# A helical minibinder against a Salmonella integrase/recombinase

A tyrosine stood out at one end of the binding site on this target, an integrase/recombinase from Salmonella enterica. From its ring, a strip of leucines and methionines led to a rim rich in arginine and lysine.

Target sequence: MKANPAKGVSAPKAPRHLPKNIDVDDVNRLLDIDLNDPLAVRDRAMLEVMYGAGLRLSELVGLDIKHLDLDTGEVWVMGKGSKERRLPIGRNAVTWIEHWLDLRGLFASDEEALFLSKLGKRIFRA

Starting minibinder, 65 residues: MSRKEKIFKKFLKIFFSMFEAMFKAVEEEEKDGDDDDEEREDKEEFLQFFIYFFKFFRKIFIKSQ

Structure prediction before any mutation:
Amino acid sequence: MKANPAKGVSAPKAPRHLPKNIDVDDVNRLLDIDLNDPLAVRDRAMLEVMYGAGLRLSELVGLDIKHLDLDTGEVWVMGKGSKERRLPIGRNAVTWIEHWLDLRGLFASDEEALFLSKLGKRIFRA
Amino acid sequence: MSRKEKIFKKFLKIFFSMFEAMFKAVEEEEKDGDDDDEEREDKEEFLQFFIYFFKFFRKIFIKSQ
């Protein structure tokens, strides 16, 4: 068995300071969020996008980075027959996608899928 | 349509799309295939995400009041 601790106790690279936000600990307890857990950040971003745009799971799984427009707060979703829909995702989804994009590189650097499994491949493929 | 009804409709839509995926994974578990570690980890990630889904919607529903 190749037990690979590829899950990362990674060297901290980003210039991160202690959070100076008011009530950060209280907000995190209410929302059950751990910004130091990349998979929790990923899952929160996924849920915010699904909720904000009303996506089915298959639509979420199929999102690529190129389908994302953070400047306008929208995603494109490819329907059957190449019919595109542009859907607003809301401010919460944009925020959590930005958090996830800061961390996504830990799992892959050459993958098109927006949301990655812990093995660095498109999440929930089967 | 009320705010609660909109939230509930979104919940149902997302829930059923995840339920279909979970049902398919359960059927595949009845088959032989236990030397695929990648498949096992995908199931674990999906289950954790499914649990987060309920926590997420509970918080949104409570806050919408």
């Amino acid at each position: 068995m190749k037990a690979n601790p590829a899950k990362g106790v990674s060297a901290p690279k980003a210039p991160r300071h202690l959070p100076k936000n008011i009530d950060v600990d209280d907000v995190n307890r209410l929302l059950d969020i751990d910004l130091n857990d990349p998979l929790a950040v990923r899952d929160r971003a996924m849920l915010e996008v699904m909720y904000g745009a009303g996506l089915r799971l298959s639509e979420l799984v199929g999102l690529d980075i190129k389908h994302l427009d953070l400047d306008t707060g929208e995603v494109w979703v490819m329907g059957k027959g190449s019919k595109e829909r542009r859907l607003p995702i809301g401010r919460n989804a944009v925020t959590w996608i930005e958090h996830w994009l800061d961390l996504r590189g830990l799992f892959a650097s050459d993958e098109e899928a927006l949301f990655l499994s812990k093995l660095g491949k498109r999440i929930f493929r089967a | 349509m009320s705010r609660k009804e909109k939230i509930f409709k979104k919940f149902l839509k997302i829930f059923f799309s995840m339920f279909e995926a979970m049902f398919k994974a359960v059927e595949e578990e009845e088959k032989d295939g236990d030397d695929d570690d990648e498949e096992r980890e995908d199931k674990e990630e999906f289950l954790q995400f499914f649990i987060y889904f309920f926590k997420f919607f509970r918080k949104i529903f409570i806050k919408s009041q």

In the starting model, both binder helices met target Tyr51, while binder Phe49 lay across the strip. All structures and binding changes described here were computed, and none was measured at the bench. A script chose the mutations, and each variant was built on and compared with the incumbent, the best design so far.

## 1. Met18Leu

Binder Met18, on the first helix, rested against target Leu57. With leucine there, the variant ranked better and became the incumbent. The contact persisted, and the less flexible side chain may have made it more cheaply. Salt bridges from binder Glu38 and Glu41 to target Lys121 and Lys118, respectively, disappeared, suggesting that neither was essential.

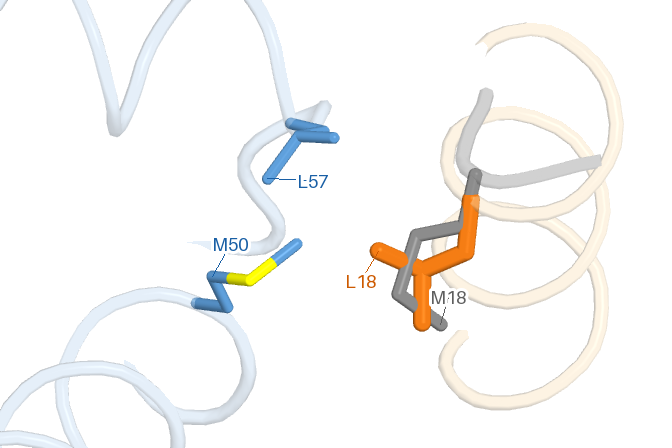
Met18Leu beside target Met50 and Leu57, with the old side chain gray, the new one orange and target residues blue. Only one of the repeated predictions is pictured each time, with dashes for its possible hydrogen bonds; the text follows the consensus of the predictions, so the two can differ.

## 2. Lys10His/Asp42Phe/Phe56Leu/Ile60Arg

Binder Lys10, Phe56 and Ile60 surrounded target Tyr51, and binder Asp42 paired with target Arg125. The variant was predicted to bind far more weakly. It could not be placed reliably, so its contacts were unknown, although disturbing three neighbours of the tyrosine was a plausible cause.

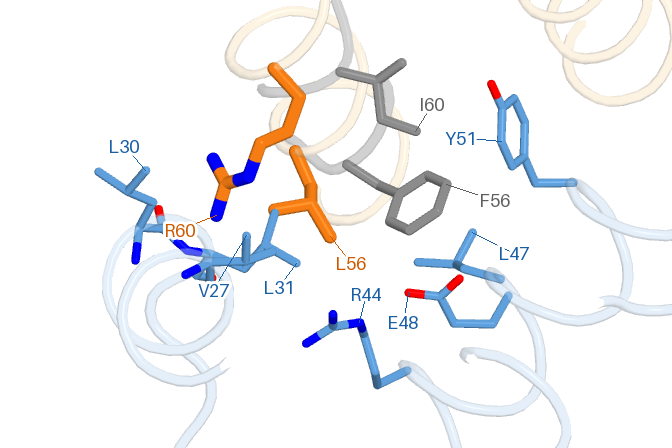
Phe56Leu/Ile60Arg overlaid on the incumbent's pose, near target Leu31, Leu47 and Tyr51.

## 3. Leu18Ile/Glu45Arg/Phe53Ile/Lys59Arg

Binder Glu45 formed a salt bridge with target Arg42. The binder's Leu18 and Phe53 touched target Leu57 and Leu47, respectively, and its Lys59 grazed target Leu30 and Asp32. This combination ranked far worse, with no dependable binding mode. An arginine facing target Arg42 could have been repelled, but that mutation was not isolated.

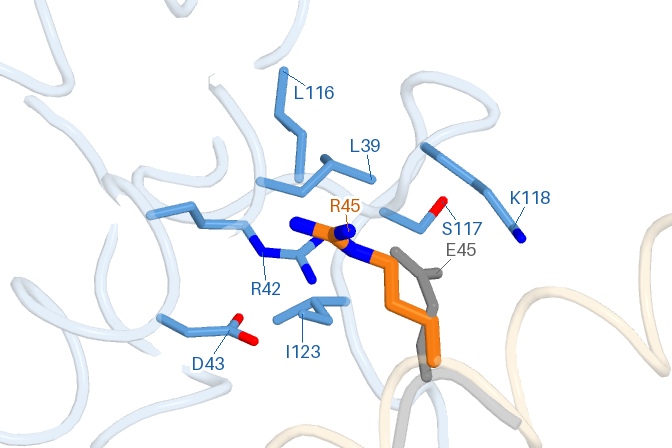
Glu45Arg overlaid on the incumbent's pose, near target Arg42, Ser117 and Lys118.

## 4. Glu45Leu

Besides its salt bridge, binder Glu45, on the second helix, lay against target Ser117 and Lys118 and hydrogen-bonded to the latter's backbone. Leucine alone was predicted to be strongly deleterious, and the docking became uncertain. This polar corner probably needed a carboxylate, since leucine offers neither charge nor a side-chain hydrogen bond acceptor.

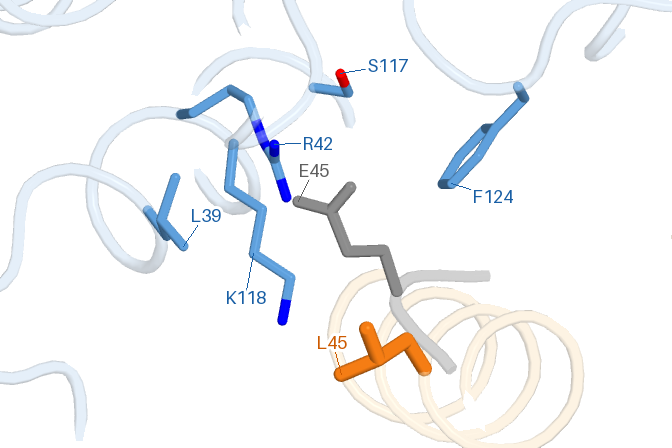
Glu45Leu superposed on the earlier pose, beside target Arg42, Ser117 and Lys118.

## 5. Lys10Tyr/Asp42Phe/Phe46Glu/Ile60Val

Binder Lys10 hydrogen-bonded to the backbone of target Tyr51, which binder Ile60 also touched. Binder Asp42 bridged to target Arg125, and binder Phe46 sat against target Leu57 and Phe124. Predicted binding fell sharply, and no convincing complex emerged. Putting a charge against two nonpolar side chains was one likely cost among several.

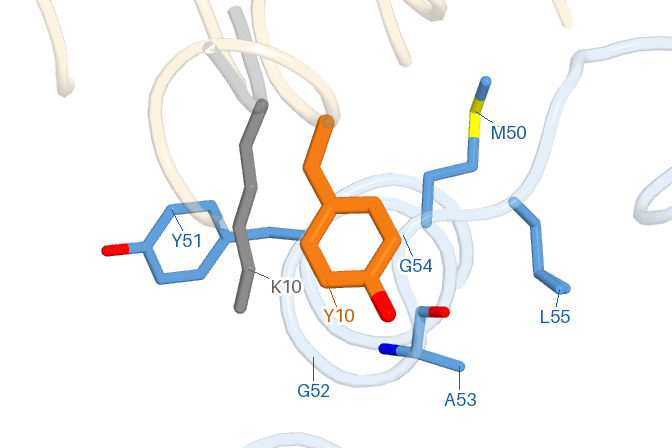
Lys10Tyr superposed on the earlier pose, near target Met50, Tyr51 and Gly54.

## 6. Ile7Arg/Asp42Ser/Phe56Tyr/Lys59Glu

Binder Ile7 and Lys59 only brushed the target, whereas binder Asp42 engaged target Arg125 and binder Phe56 covered target Leu47, Glu48 and Tyr51. The variant ranked far below the incumbent. Without a trustworthy pose, removal of the acid could not be weighed against the added hydroxyl or the other charge changes.

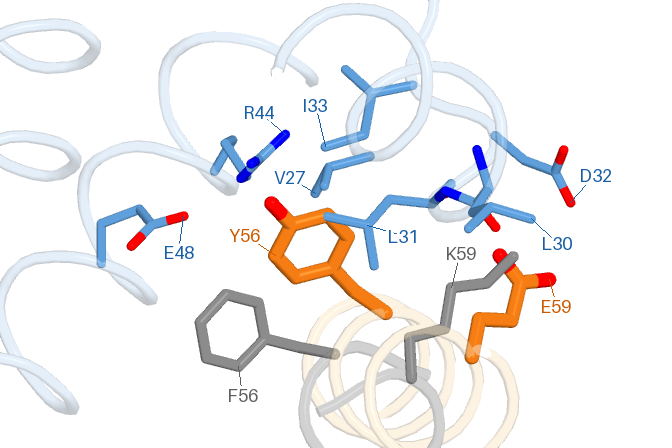
Phe56Tyr/Lys59Glu overlaid on the incumbent's pose, near target Leu30, Asp32 and Glu48.

## 7. Glu45Phe/Phe53Leu/Phe56Leu/Phe57Asn

These mutations replaced the binder acid facing target Arg42 and three rings that together covered target Leu47 and Tyr51. Much weaker binding was predicted, and the binder's position was unresolved. Both the polar anchor and the nonpolar face of the second helix had probably suffered.

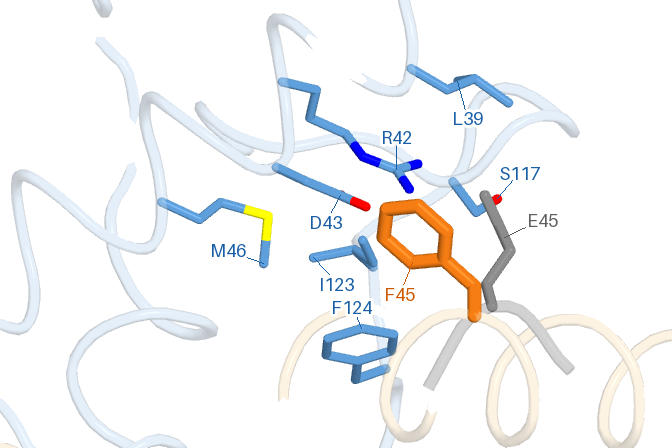
Glu45Phe laid onto the earlier pose, among target Arg42, Ser117 and Phe124.

## 8. Tyr52Phe/Phe53Trp/Phe56Asp/Lys59Leu

Binder Tyr52 touched target Asp43, binder Phe53 and Phe56 shared target Leu47, and binder Lys59 lay at the margin. Together the mutations were predicted to be highly deleterious, leaving no reliable placement. The new aspartate was a reasonable suspect, as it would trade a broad ring for a negative charge near target Glu48.

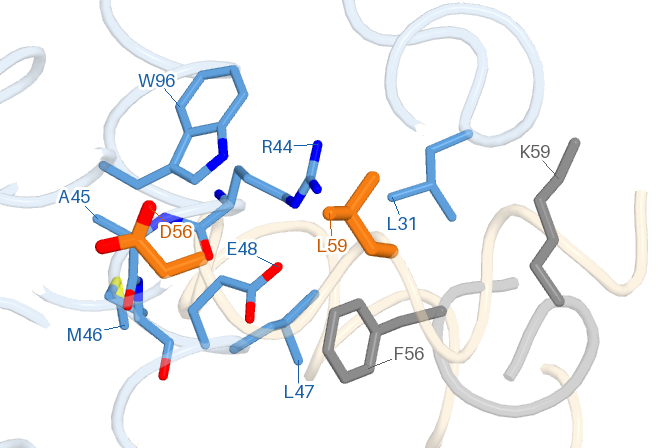
Phe56Asp/Lys59Leu laid onto the earlier pose, near target Leu31, Leu47 and Glu48.

## 9. Arg3Tyr/Glu38Asp/Tyr52Ala/Lys59Ala

Binder Arg3 had no steady partner, while binder Glu38 touched target Leu119 and paired with target Arg125. The binder's Tyr52 leaned on target Asp43, and its Lys59 skimmed target Leu30 and Asp32. The variant was predicted to bind more tightly, and all four mutations were carried forward. None of the new residues more than grazed the target, so the contacts did not explain the gain, though they suggested that the old side chains were dispensable.

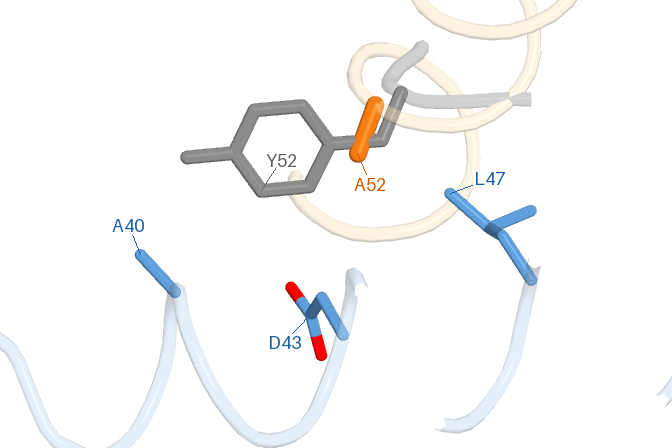
Tyr52Ala beside target Ala40, Asp43 and Leu47.

## 10. Glu45Asp

This mutation shortened the binder acid that engaged target Arg42, Ser117 and Lys118. It ranked worse and was discarded. Aspartate kept the salt bridge and backbone hydrogen bond but no longer packed against target Lys118, which gained a salt bridge from binder Glu44. Charge seemed enough to hold the pose, with glutamate's extra methylene giving a better fit.

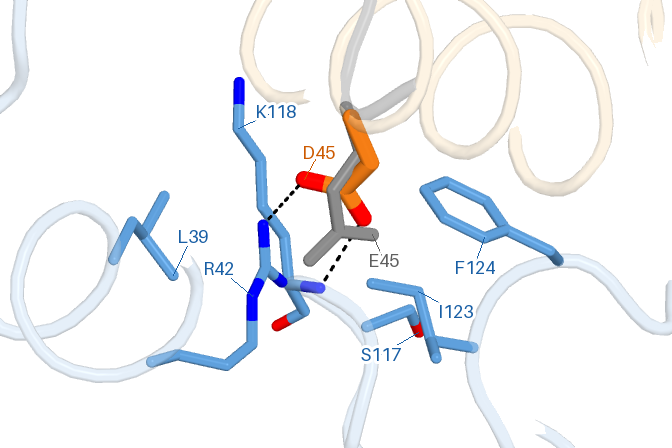
Glu45Asp near target Arg42, Ser117 and Lys118, with the old binder laid onto the new pose.

## 11. Phe57Leu

Binder Phe57 packed against target Tyr51. With leucine in its place, the design was predicted to bind far more weakly and had no well-defined pose. Hydrophobicity alone was apparently insufficient. The ring may have been needed to meet the tyrosine, or to support the binder's own helices.

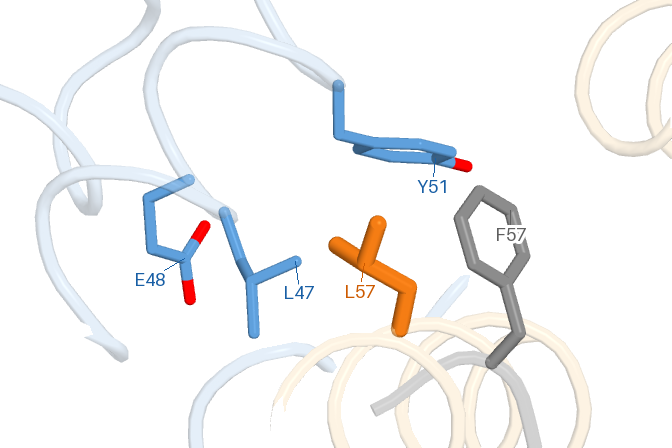
Phe57Leu overlaid on the incumbent's pose, beside target Leu47, Glu48 and Tyr51.

## 12. Ile14Met

On the first helix, binder Ile14 contacted target Met50. Methionine was predicted to be roughly neutral, and the incumbent stayed. The longer side chain kept that contact and also reached target Tyr51, but its flexibility may have offset the extra packing.

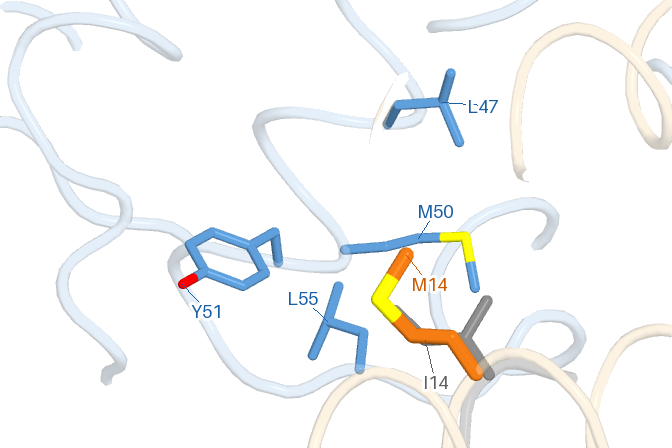
Ile14Met among target Leu47, Met50, Tyr51 and Leu55.

## 13. Ser2Thr/Ser17Asp/Glu29Met/Asp38Glu

Binder Ser17 lay against target Arg56 and Leu57, hydrogen-bonding to the leucine's backbone. Binder Asp38 grazed target Leu119, and binder Ser2 and Glu29 made no lasting contact. This variant ranked better and took over as the incumbent.

Binder Asp17 preserved the serine's interactions and added a salt bridge to target Arg56, while the restored binder Glu38 packed against target Leu119 again. The other two positions still had no steady partner. The new charge pair was an appealing explanation, but no variant tested it alone.

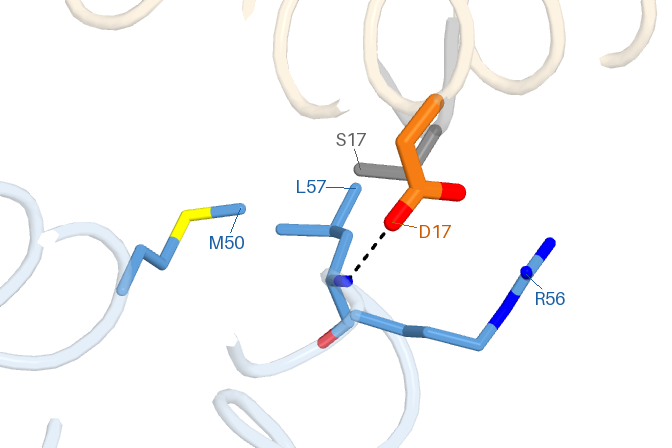
Ser17Asp beside target Met50, Arg56 and Leu57.

## 14. Lys10Ile/Asp17His/Phe46Val/Ile60Val

Binder Lys10 and Ile60 flanked target Tyr51, binder Asp17 paired with target Arg56, and binder Phe46 met target Leu57 and Phe124. The ranking dropped steeply, and the complex was too uncertain to read. Losing two polar interactions while shrinking two hydrophobic side chains offered several possible causes.

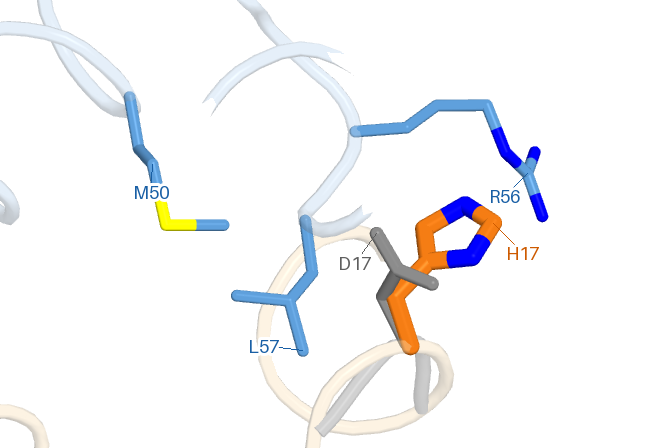
Asp17His superposed on the earlier pose, near target Met50, Arg56 and Leu57.

## 15. Asp32Gln

The binder's own Asp32 sat in the loop between its helices, without a steady target contact. Glutamine left predicted binding essentially unchanged and was not kept. It found no partner either, as expected for a position away from the interface.

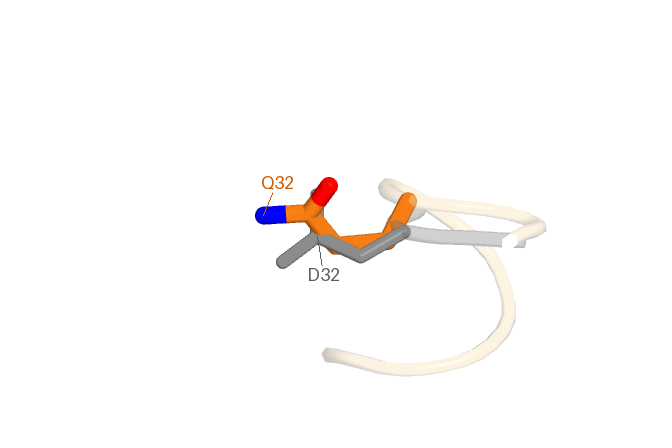
Binder mutation Asp32Gln, with no target residue close enough to be drawn.

## 16. Leu18Phe/Glu20Val/Phe56Leu/Ala59Lys

Binder Leu18 touched target Leu57, and binder Glu20 brushed target Arg56. Binder Phe56 spanned target Arg44, Leu47, Glu48 and Tyr51, while binder Ala59 had settled against target Leu31. The set was predicted to be strongly deleterious and yielded no credible pose. Every variant replacing binder Phe56 had fared badly, which hinted that the ring mattered, although other mutations always came with it.

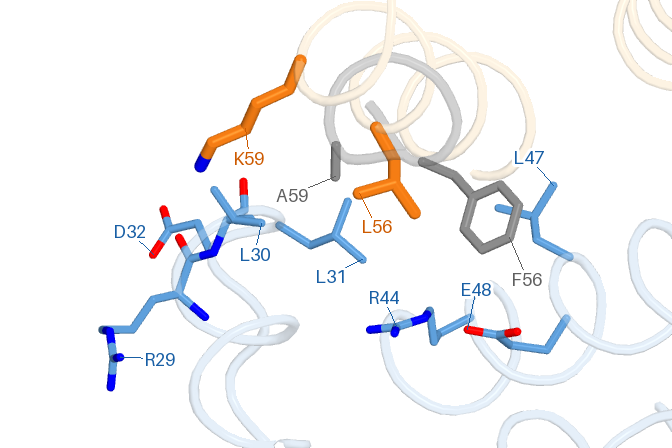
Phe56Leu/Ala59Lys overlaid on the incumbent's pose, near target Leu31, Arg44 and Leu47.

## 17. Glu38Arg/Asp42Pro/Glu45Asp/Ala59Leu

Along the basic rim, binder Glu38 touched target Leu119, binder Asp42 skimmed target Ser117, Phe124 and Arg125, and binder Glu45 held target Arg42. Farther away, binder Ala59 met target Leu31. The variant was predicted to bind more weakly.

The pose shifted: binder Pro42 packed against target Leu119, which binder Arg38 scarcely reached. Binder Asp45 retained the salt bridge, and binder Leu59 stayed on target Leu31. Binder Ala52 gained contact with target Asp43, but binder Leu18 left target Leu57. Glu45Asp, already unfavorable alone, may have contributed, as may a proline within a helix.

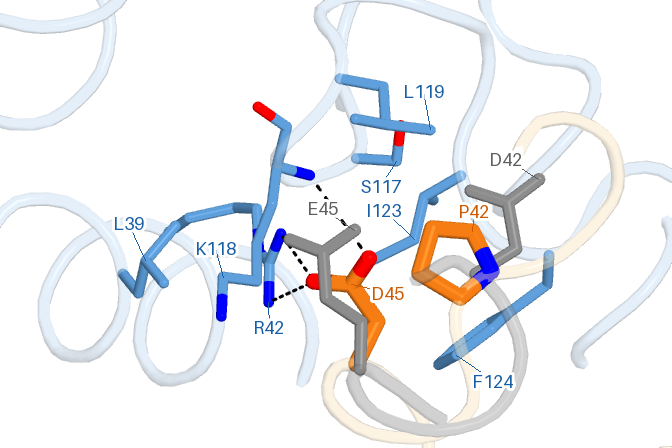
Asp42Pro/Glu45Asp near target Arg42, Lys118 and Leu119.

## 18. Ala21Asp

Binder Ala21 made only glancing contact with target Leu57. Aspartate there ranked far worse. It formed a salt bridge with target Arg56, packed against target Leu57 and hydrogen-bonded to that leucine's backbone. Meanwhile, binder Asp17 lost both its contacts with the leucine, and binder Lys13 lost its hydrogen bond to the backbone of target Gly54. The two aspartates probably competed for one site, displacing the first helix from a better arrangement.

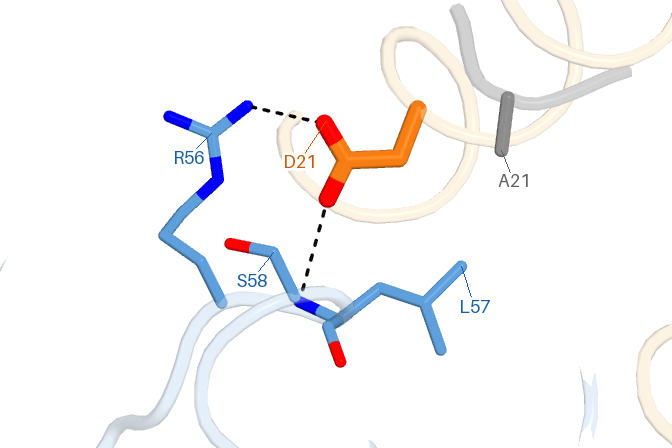
Ala21Asp beside target Arg56, Leu57 and Ser58.

## The resulting design and the target's preferences

The best design was variant 13, which ranked far better than the start and had a confidently predicted interface. It carried Ser2Thr/Arg3Tyr/Ser17Asp/Met18Leu/Glu29Met/Tyr52Ala/Lys59Ala, with position 38 back at glutamate.

Final sequence: MTYKEKIFKKFLKIFFDLFEAMFKAVEEMEKDGDDDDEEREDKEEFLQFFIAFFKFFRAIFIKSQ

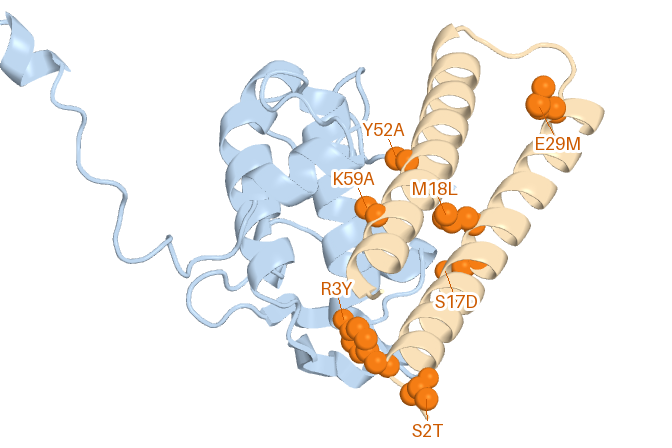
The whole final complex, with the target pale blue, the binder pale orange and side chains that differ from the start as orange spheres.

The predictions favored an aromatic face on the binder's second helix, with Phe46, Phe49, Phe53, Phe56 and Phe57 covering the target from Leu57 and Phe124 across Leu47 to Tyr51. Of these binder rings, only Phe57 was tested alone, and leucine could not replace it. On the first helix, leucine was preferred to methionine at position 18, while either isoleucine or methionine served at 14.

Around that core, the models favored precisely placed acids that could meet both an arginine and the target backbone. The clearest was binder Glu45 at target Arg42 and Lys118, with less direct support for binder Asp17 at target Arg56 and Leu57. Binder Lys10 and Lys13 supplied further hydrogen bonds to the target backbone, and alanine sufficed at binder positions 52 and 59. The predictions argued against shortening or neutralizing binder Glu45, trimming the rings around target Tyr51, or adding an acid at binder position 21, where new contacts came at the expense of existing ones.